The target is a bacterial transcription regulator, a PadR N-terminal domain-containing protein.

Target sequence: MRATSQFKKGALEMCVLDLVSKRDRYGYELTQIVNSFFSITEGALYPVLRRLVKEEYCYTYMKESPDGPSRKYYSITKSGEKYLRTLQADWKEFIVEVNKLMEEE

Starting binder: RLSKREMAELLANLARRGSSEVKRAMANAFRYIIRPDGSVNEDALADLRMLLDDYSPFTDESIEQIARAAAEDPEFAREMAELFAQ

Structure prediction before any mutation:
Amino acid sequence: MRATSQFKKGALEMCVLDLVSKRDRYGYELTQIVNSFFSITEGALYPVLRRLVKEEYCYTYMKESPDGPSRKYYSITKSGEKYLRTLQADWKEFIVEVNKLMEEE
Amino acid sequence: RLSKREMAELLANLARRGSSEVKRAMANAFRYIIRPDGSVNEDALADLRMLLDDYSPFTDESIEQIARAAAEDPEFAREMAELFAQ
Repeated sequence: MRATSQFKKGALEMCVLDLVSKRDRYGYELTQIVNSFFSITEGALYPVLRRLVKEEYCYTYMKESPDGPSRKYYSITKSGEKYLRTLQADWKEFIVEVNKLMEEE
Repeated sequence: RLSKREMAELLANLARRGSSEVKRAMANAFRYIIRPDGSVNEDALADLRMLLDDYSPFTDESIEQIARAAAEDPEFAREMAELFAQ
């Protein structure tokens, strides 16, 4: 596993929850989107999604598809929205701190 | 616990009803579970779990049983890849 892959894993939960907050999505769709931005394994997404549902930050439902069998969709909950706002705020502050530290002479 | 025959029946139903996109994704996931050196490709297993989790007949227990069977039995993995490649 590359160092950049380990780094990206730390933000993965936030990224997944952000994607779901913008619209309901199914698992394979999330895998495809994340892999279009990050070079990480899809293996990291499955436990993330299961954790988000277990913690009630998301819930799931089955939706009919014209192109095949019904699919499980993820939808964000009110607690998930609150958690996402916390994650995003913490991430923004962390990045500022890291960039500032790396400028230390 | 599901037998391998029961696993194959669940997977065949998905293969029959799935879109070309789903079938290609499933075939690739099963095909790449065992690397040429004999080691297990955890990325392919994760893809398989994700794909199965999208569909209602696959429970948490059945997903893990299918993943384990594919990781431990290269012939089963190959047969399921062929099932979805048709």

All structures and binding changes described here are computed predictions, not laboratory measurements.

## Round 1: L51P

The starting design serves as the first running best. Its L51, in helix 3, rests against target Y28. In this binder, L51P is predicted to reduce binding. The variant cannot be placed reliably on the target, so its contacts are unknown. Proline lacks a backbone NH and probably distorts the helix.

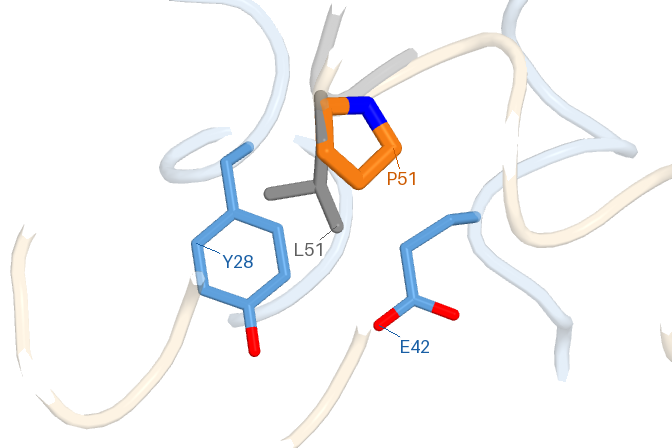
L51P is shown near target Y28 and E42, with the old side chain gray, the new one orange and target residues blue. Dashes in these pictures mark polar contacts in a single prediction; a bond that most other predictions lack is treated as absent in the text.

## Round 2: E21Y/Y55F

Binder E21, in helix 2, only grazes target Y28, Q32 and R71. The binder's loop residue Y55 lies against target P69, S70 and R71, and hydrogen-bonds to R71. Predicted engagement of the target by the E21Y/Y55F variant wanes. No dependable bound structure emerges. Losing the tyrosine hydroxyl could cost the hydrogen bond, but the added bulk at position 21 could equally be responsible.

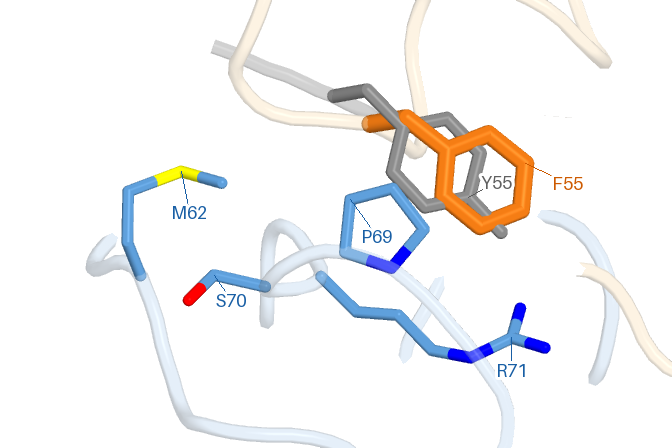
Y55F is shown with target M62, P69, S70 and R71.

## Round 3: D47F

Binder D47, in helix 3, presses against target E42, putting two negative charges close together. Following D47F, the modelled complex is more stable, and the swap is carried forward.

F47 touches both Y28 and E42 on the target. Binder M50 gains contact with target T31, while binder Y55 loses contact with target S70. The swap probably does two jobs, removing a repulsion and giving the target's tyrosine a nonpolar ring to lie against.

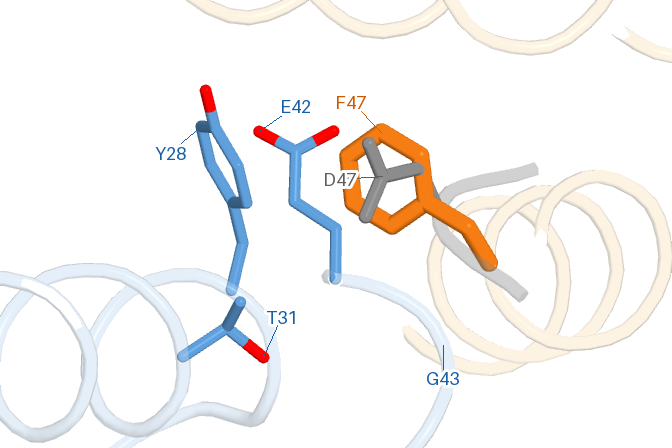
D47F is shown with target Y28, T31, E42 and G43.

## Round 4: F47H

Histidine replaces binder F47, the ring contacting target Y28 and E42. Compared with the running best, F47H produces looser predicted binding. Yet H47 keeps both contacts and adds a hydrogen bond to E42. A polar group must shed water to enter an interface, so the new bond may not repay the loss of the larger, more hydrophobic ring.

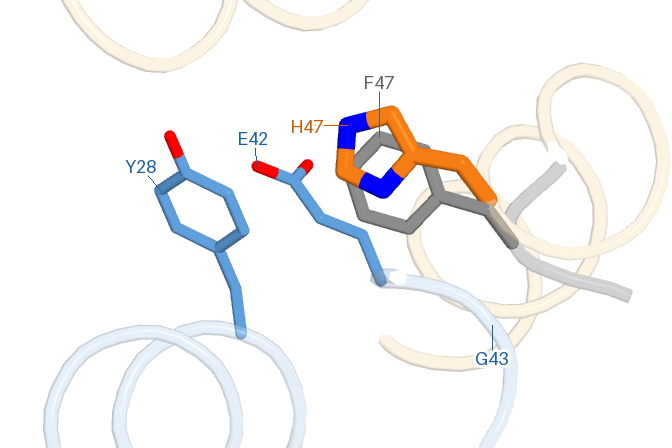
F47H is shown with target Y28, E42 and G43.

## Round 5: F47D/R49A

Both swaps fall in binder helix 3, where F47 meets target Y28 and E42, and R49 leans on target Y46. In this binder, F47D/R49A is expected to reduce binding.

D47 hydrogen-bonds to the backbone of target E42 and G43, but gives up Y28 and again sits near a like charge. A49 makes no lasting contact. Round 3 suggests that the aspartate accounts for at least part of the loss; the share due to R49A is unknown.

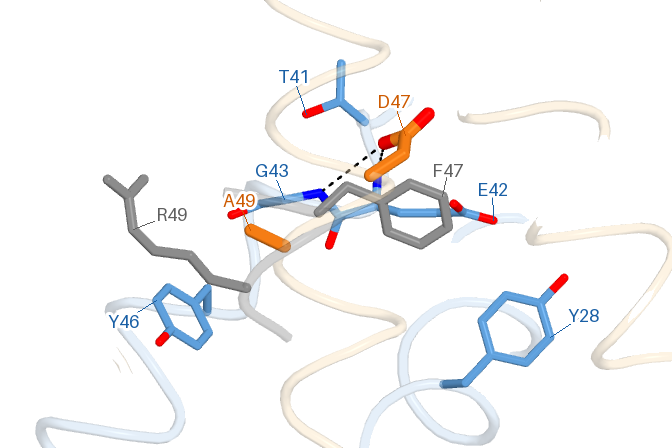
F47D/R49A is shown with target Y28, E42, G43 and Y46.

## Round 6: D54W

Binder D54, in helix 3, hydrogen-bonds to the backbone of target G27 and Y28, while its own backbone bonds to that of target K72. Predicted engagement by the D54W variant falls sharply. There is no trustworthy bound arrangement to inspect. A compact carboxylate is well suited to accepting bonds from backbone NH groups, whereas tryptophan cannot do this and may also be too large.

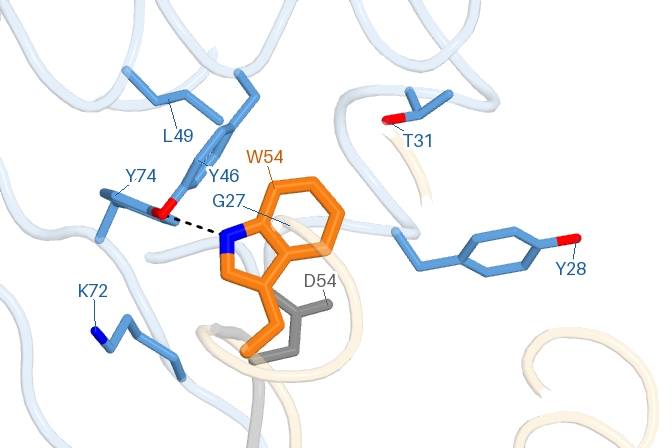
D54W is shown with target residues including G27, Y28 and K72.

## Round 7: F47I/S56G

Binder F47 contacts target Y28 and E42, and binder S56, in the loop after helix 3, touches target M62. Following F47I/S56G, the complex is computed to be less stable.

I47 only brushes target Y28, and G56 scarcely reaches target M62 and S70. Binder D53 also loses a backbone hydrogen bond with target K72. Branched isoleucine may be a poor substitute for a flat ring, and glycine may loosen the loop, but their effects cannot be separated.

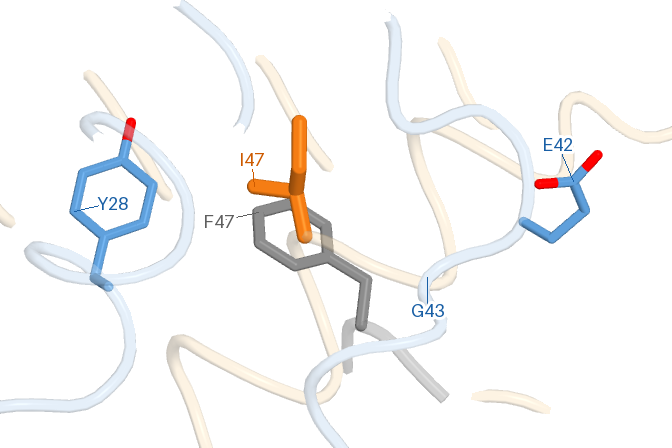
F47I is shown with target Y28, E42 and G43.

## Round 8: E21D/Y32R

Both positions lie in binder helix 2. In the running best, E21 touches target Y28 and forms a salt bridge with target R71, while Y32 has no consistent contact. Compared with that design, E21D/Y32R produces tighter predicted binding, and both swaps join D47F.

R32 forms a salt bridge with target E42, whereas the shorter D21 loses its bridge and only skims Y28. Binder D43 gains hydrogen bonds to target T41 and the G43 backbone, and binder D53 gains one to target Y46. Pairing E42 with a positive charge is a plausible explanation, although neither swap is tested alone.

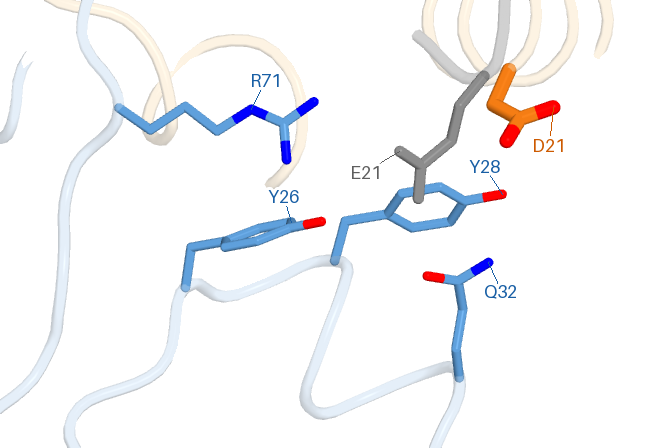
E21D is shown with target Y26, Y28, Q32 and R71.

## Round 9: V22Q/F47A

Binder V22, in helix 2, makes glancing contact with target R71, and binder F47 sits against target Y28 and E42. In this binder, V22Q/F47A reduces predicted binding.

Q22 remains marginal, while A47 reaches only E42. Binder D43 loses its hydrogen bonds to target T41 and G43. Removing the ring looks the likelier cause, since a methyl group cannot cover the same surface, but V22Q may contribute.

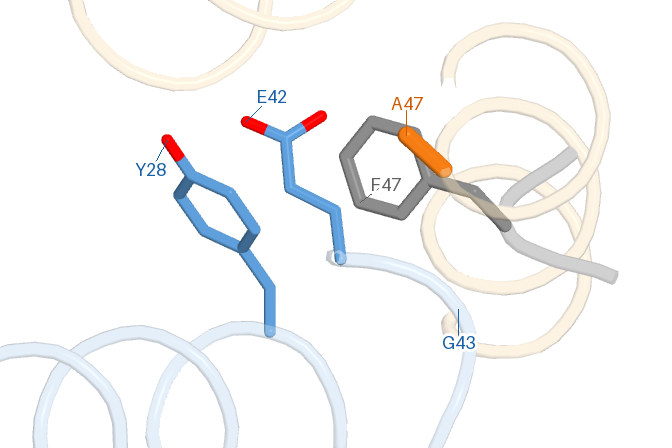
F47A is shown with target Y28, E42 and G43.

## Round 10: D43S

Binder D43, in helix 3, touches target T41 and hydrogen-bonds to it and to the backbone of target G43. Modelled engagement by the D43S variant weakens. S43 bonds instead to the backbone of target E42, and binder D53 loses its hydrogen bond to target Y46. A short, neutral hydroxyl probably cannot span the partners that a carboxylate serves with two oxygens.

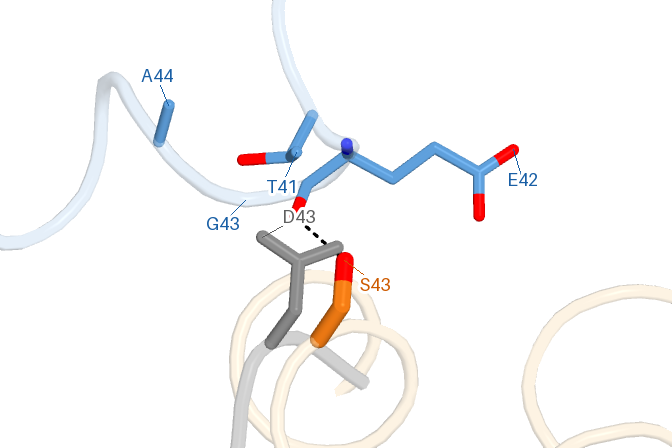
D43S is shown with target T41, E42, G43 and A44.

## Round 11: F47M

Methionine takes the place of binder F47 against target Y28 and E42. Following F47M, the predicted complex is less stable. M47 keeps only the E42 contact, and binder D43 again loses its bonds to target T41 and G43. Methionine is hydrophobic but flexible, and histidine is flat but polar. Together, these single swaps suggest that the position prefers a side chain both flat and nonpolar.

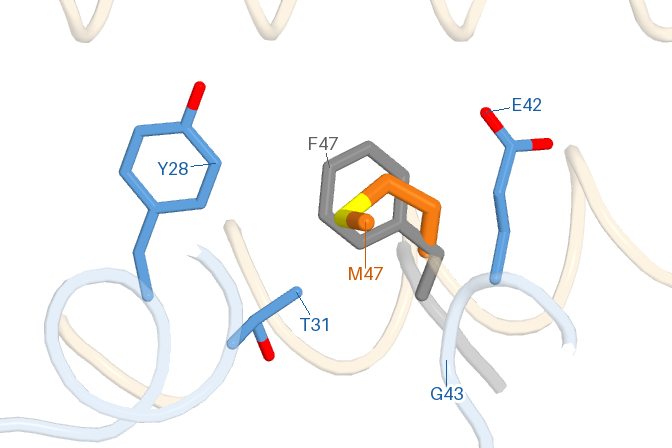
F47M is shown with target Y28, T31, E42 and G43.

## Round 12: D54N

Binder D54 holds the backbone of target G27 and Y28, and pairs backbone to backbone with target K72. Compared with the running best, D54N produces much looser predicted binding.

N54 retains the K72 bond and touches target Y26, but the bonds to G27 and Y28 disappear. So do those from binder D53 to target Y46 and from binder Y55 to target R71. Asparagine is nearly the size of aspartate, so the site seems to need the charged carboxylate itself.

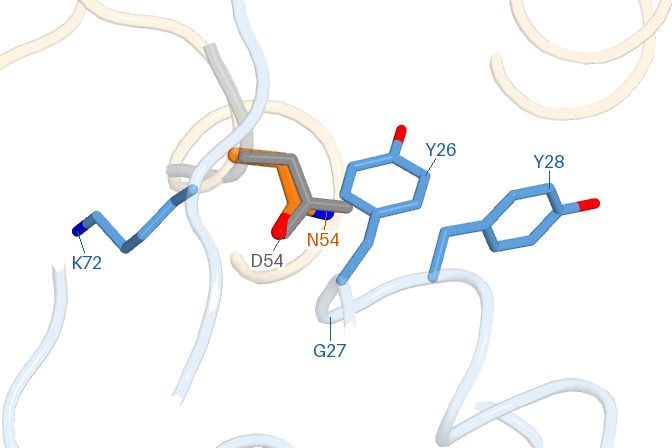
D54N is shown with target Y26, G27, Y28 and K72.

## Round 13: D43E

This swap adds a methylene to binder D43, which hydrogen-bonds to target T41 and the G43 backbone. In this binder, D43E is computed to reduce binding. E43 still touches T41 but makes neither bond. Charge alone is evidently insufficient, and with the serine result, this suggests that the carboxylate must sit at aspartate's distance from the helix.

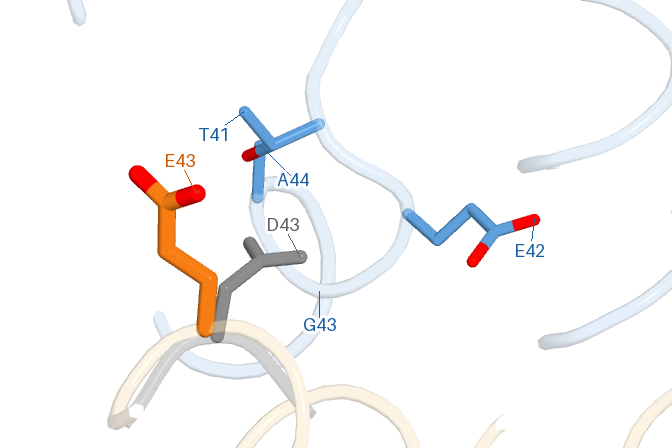
D43E is shown with target T41, E42, G43 and A44.

## Round 14: V22L/A25E

In binder helix 2, V22 grazes target R71 and A25 rests on target Y28. Predicted engagement by the V22L/A25E variant is essentially unchanged, and neither swap is kept.

L22 has no persistent contact. E25 touches and hydrogen-bonds to Y28, but brings a negative charge near target E42. The bond and the repulsion may cancel, though a double swap could hide other offsetting effects.

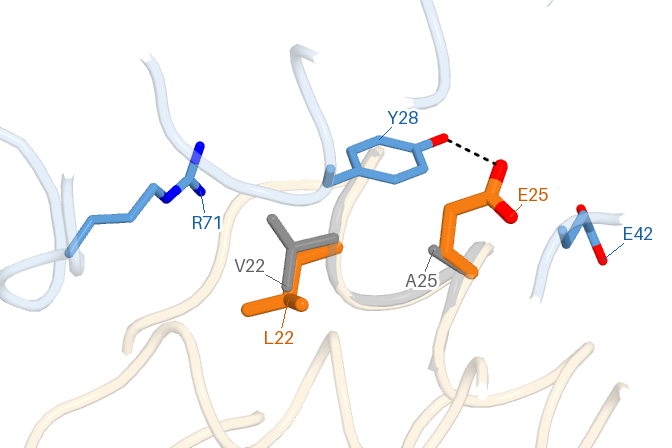
V22L/A25E is shown with target Y28, E42 and R71.

## Round 15: L51Y/D54S

In binder helix 3, L51 contacts target Y28, and D54 bonds to the target backbone at G27, Y28 and K72. Following L51Y/D54S, the modelled complex is far less stable.

Y51 still meets Y28, and S54 keeps the Y28 and K72 bonds but loses G27. Binder A25 and D43 also lose their contacts with target Y28 and T41, respectively. The missing carboxylate fits the other results at position 54, although the bulkier tyrosine may share responsibility.

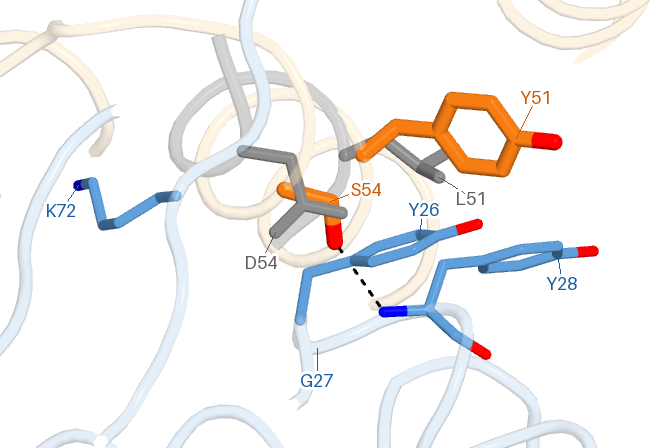
L51Y/D54S is shown with target Y26, G27, Y28 and K72.

## Round 16: G18I

Binder G18 lies in the loop between helices 1 and 2, without regular contact with the target. Compared with the running best, G18I produces tighter predicted binding and is carried forward.

I18 settles against target P69, which binder L14 no longer touches. Binder V22, D43 and D54 gain contacts with target Y28, G43 and Y26, respectively. Isoleucine probably covers the nonpolar proline ring as glycine cannot, and it may also stiffen the loop.

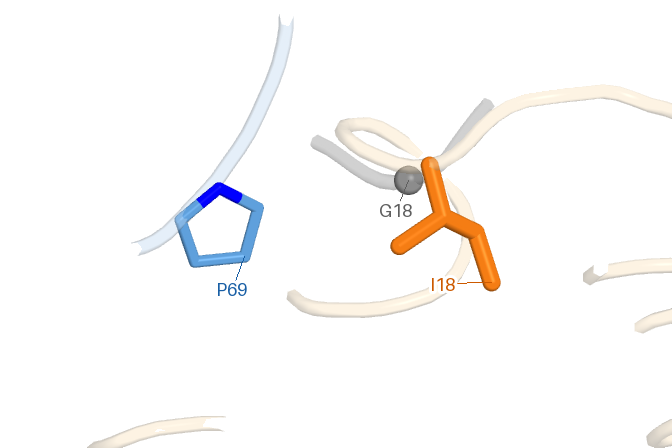
G18I is shown with target P69.

## Round 17: F47M/S56P

Binder F47 lies against target Y28 and E42, while the binder's loop residue S56 now only brushes target M62 and S70. In this binder, F47M/S56P is predicted to reduce binding greatly.

M47 keeps both contacts this time, and P56 presses on S70, but binder D43 loses its bonds to target T41 and G43. F47M alone costs less in round 11, hinting that proline strains the loop. That comparison is imperfect because the earlier design lacks I18.

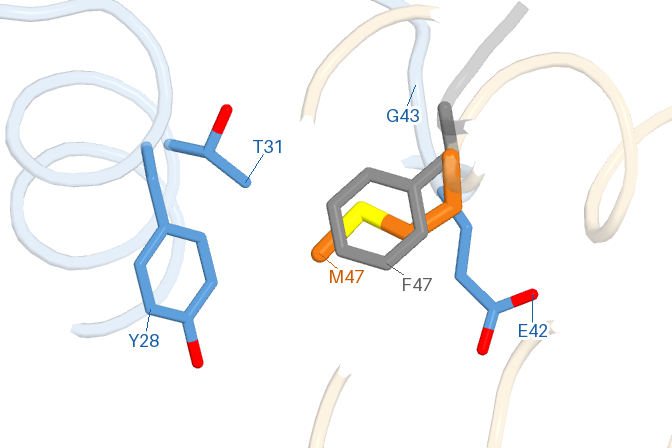
F47M is shown with target Y28, T31, E42 and G43.

## Round 18: F47N/D53V

Binder F47 contacts target Y28 and E42. Further along helix 3, D53 hydrogen-bonds to target Y46 and forms salt bridges with target R50 and K72. Predicted engagement by the F47N/D53V variant drops steeply.

N47 touches only E42, and V53 rests on Y46 without the hydrogen bond or either bridge. Binder D43 also loses hydrogen bonds, although binder D54 gains a bridge to target R71. Losing both the ring and the acid probably explains the drop, in unknown proportions.

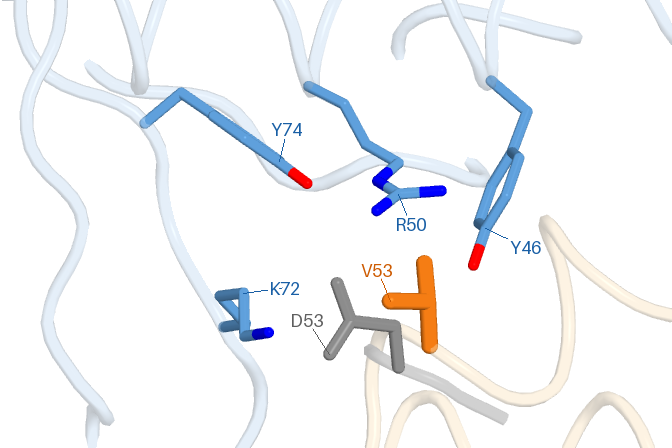
D53V is shown with target Y46, R50, K72 and Y74.

## The best design and what the target favors

The overall best is the round 16 design, G18I/E21D/Y32R/D47F, which is predicted to bind far better than the start.

Its sequence: RLSKREMAELLANLARRISSDVKRAMANAFRRIIRPDGSVNEDALAFLRMLLDDYSPFTDESIEQIARAAAEDPEFAREMAELFAQ

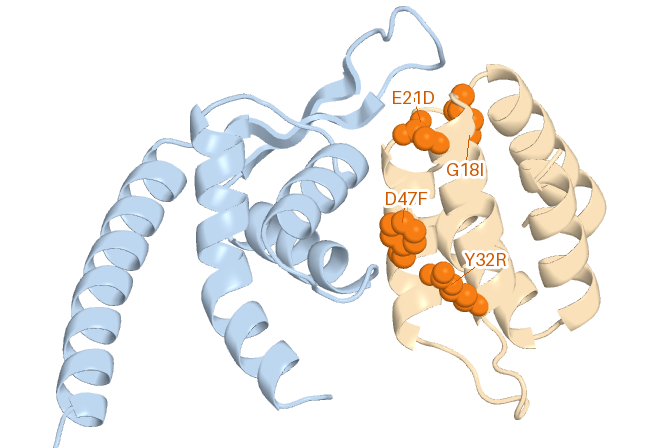
The whole final complex is shown with the target pale blue, the binder pale orange and side chains that differ from the start as orange spheres.

The predictions favor an interface carried by binder helix 3. Aspartate at position 54 meets the backbone of target G27 and Y28, and every variant replacing it fares far worse. Position 43 also prefers aspartate, facing target T41 and G43, while position 47 does best with phenylalanine against target Y28 and E42. Binder M50 and L51 add nonpolar contact with Y28. Binder D53 complements target R50 and K72, though it is never tested alone.

Outside that helix, the predictions favor hydrophobic isoleucine at position 18 against target P69. They also favor arginine at position 32 near target E42, at least alongside E21D. They disfavor proline at position 51 and possibly 56, and acidic, polar, small or flexible substitutes for binder F47. Even conservative swaps at binder D43 and D54 are best avoided, since side-chain length appears to matter at the first and charge at the second.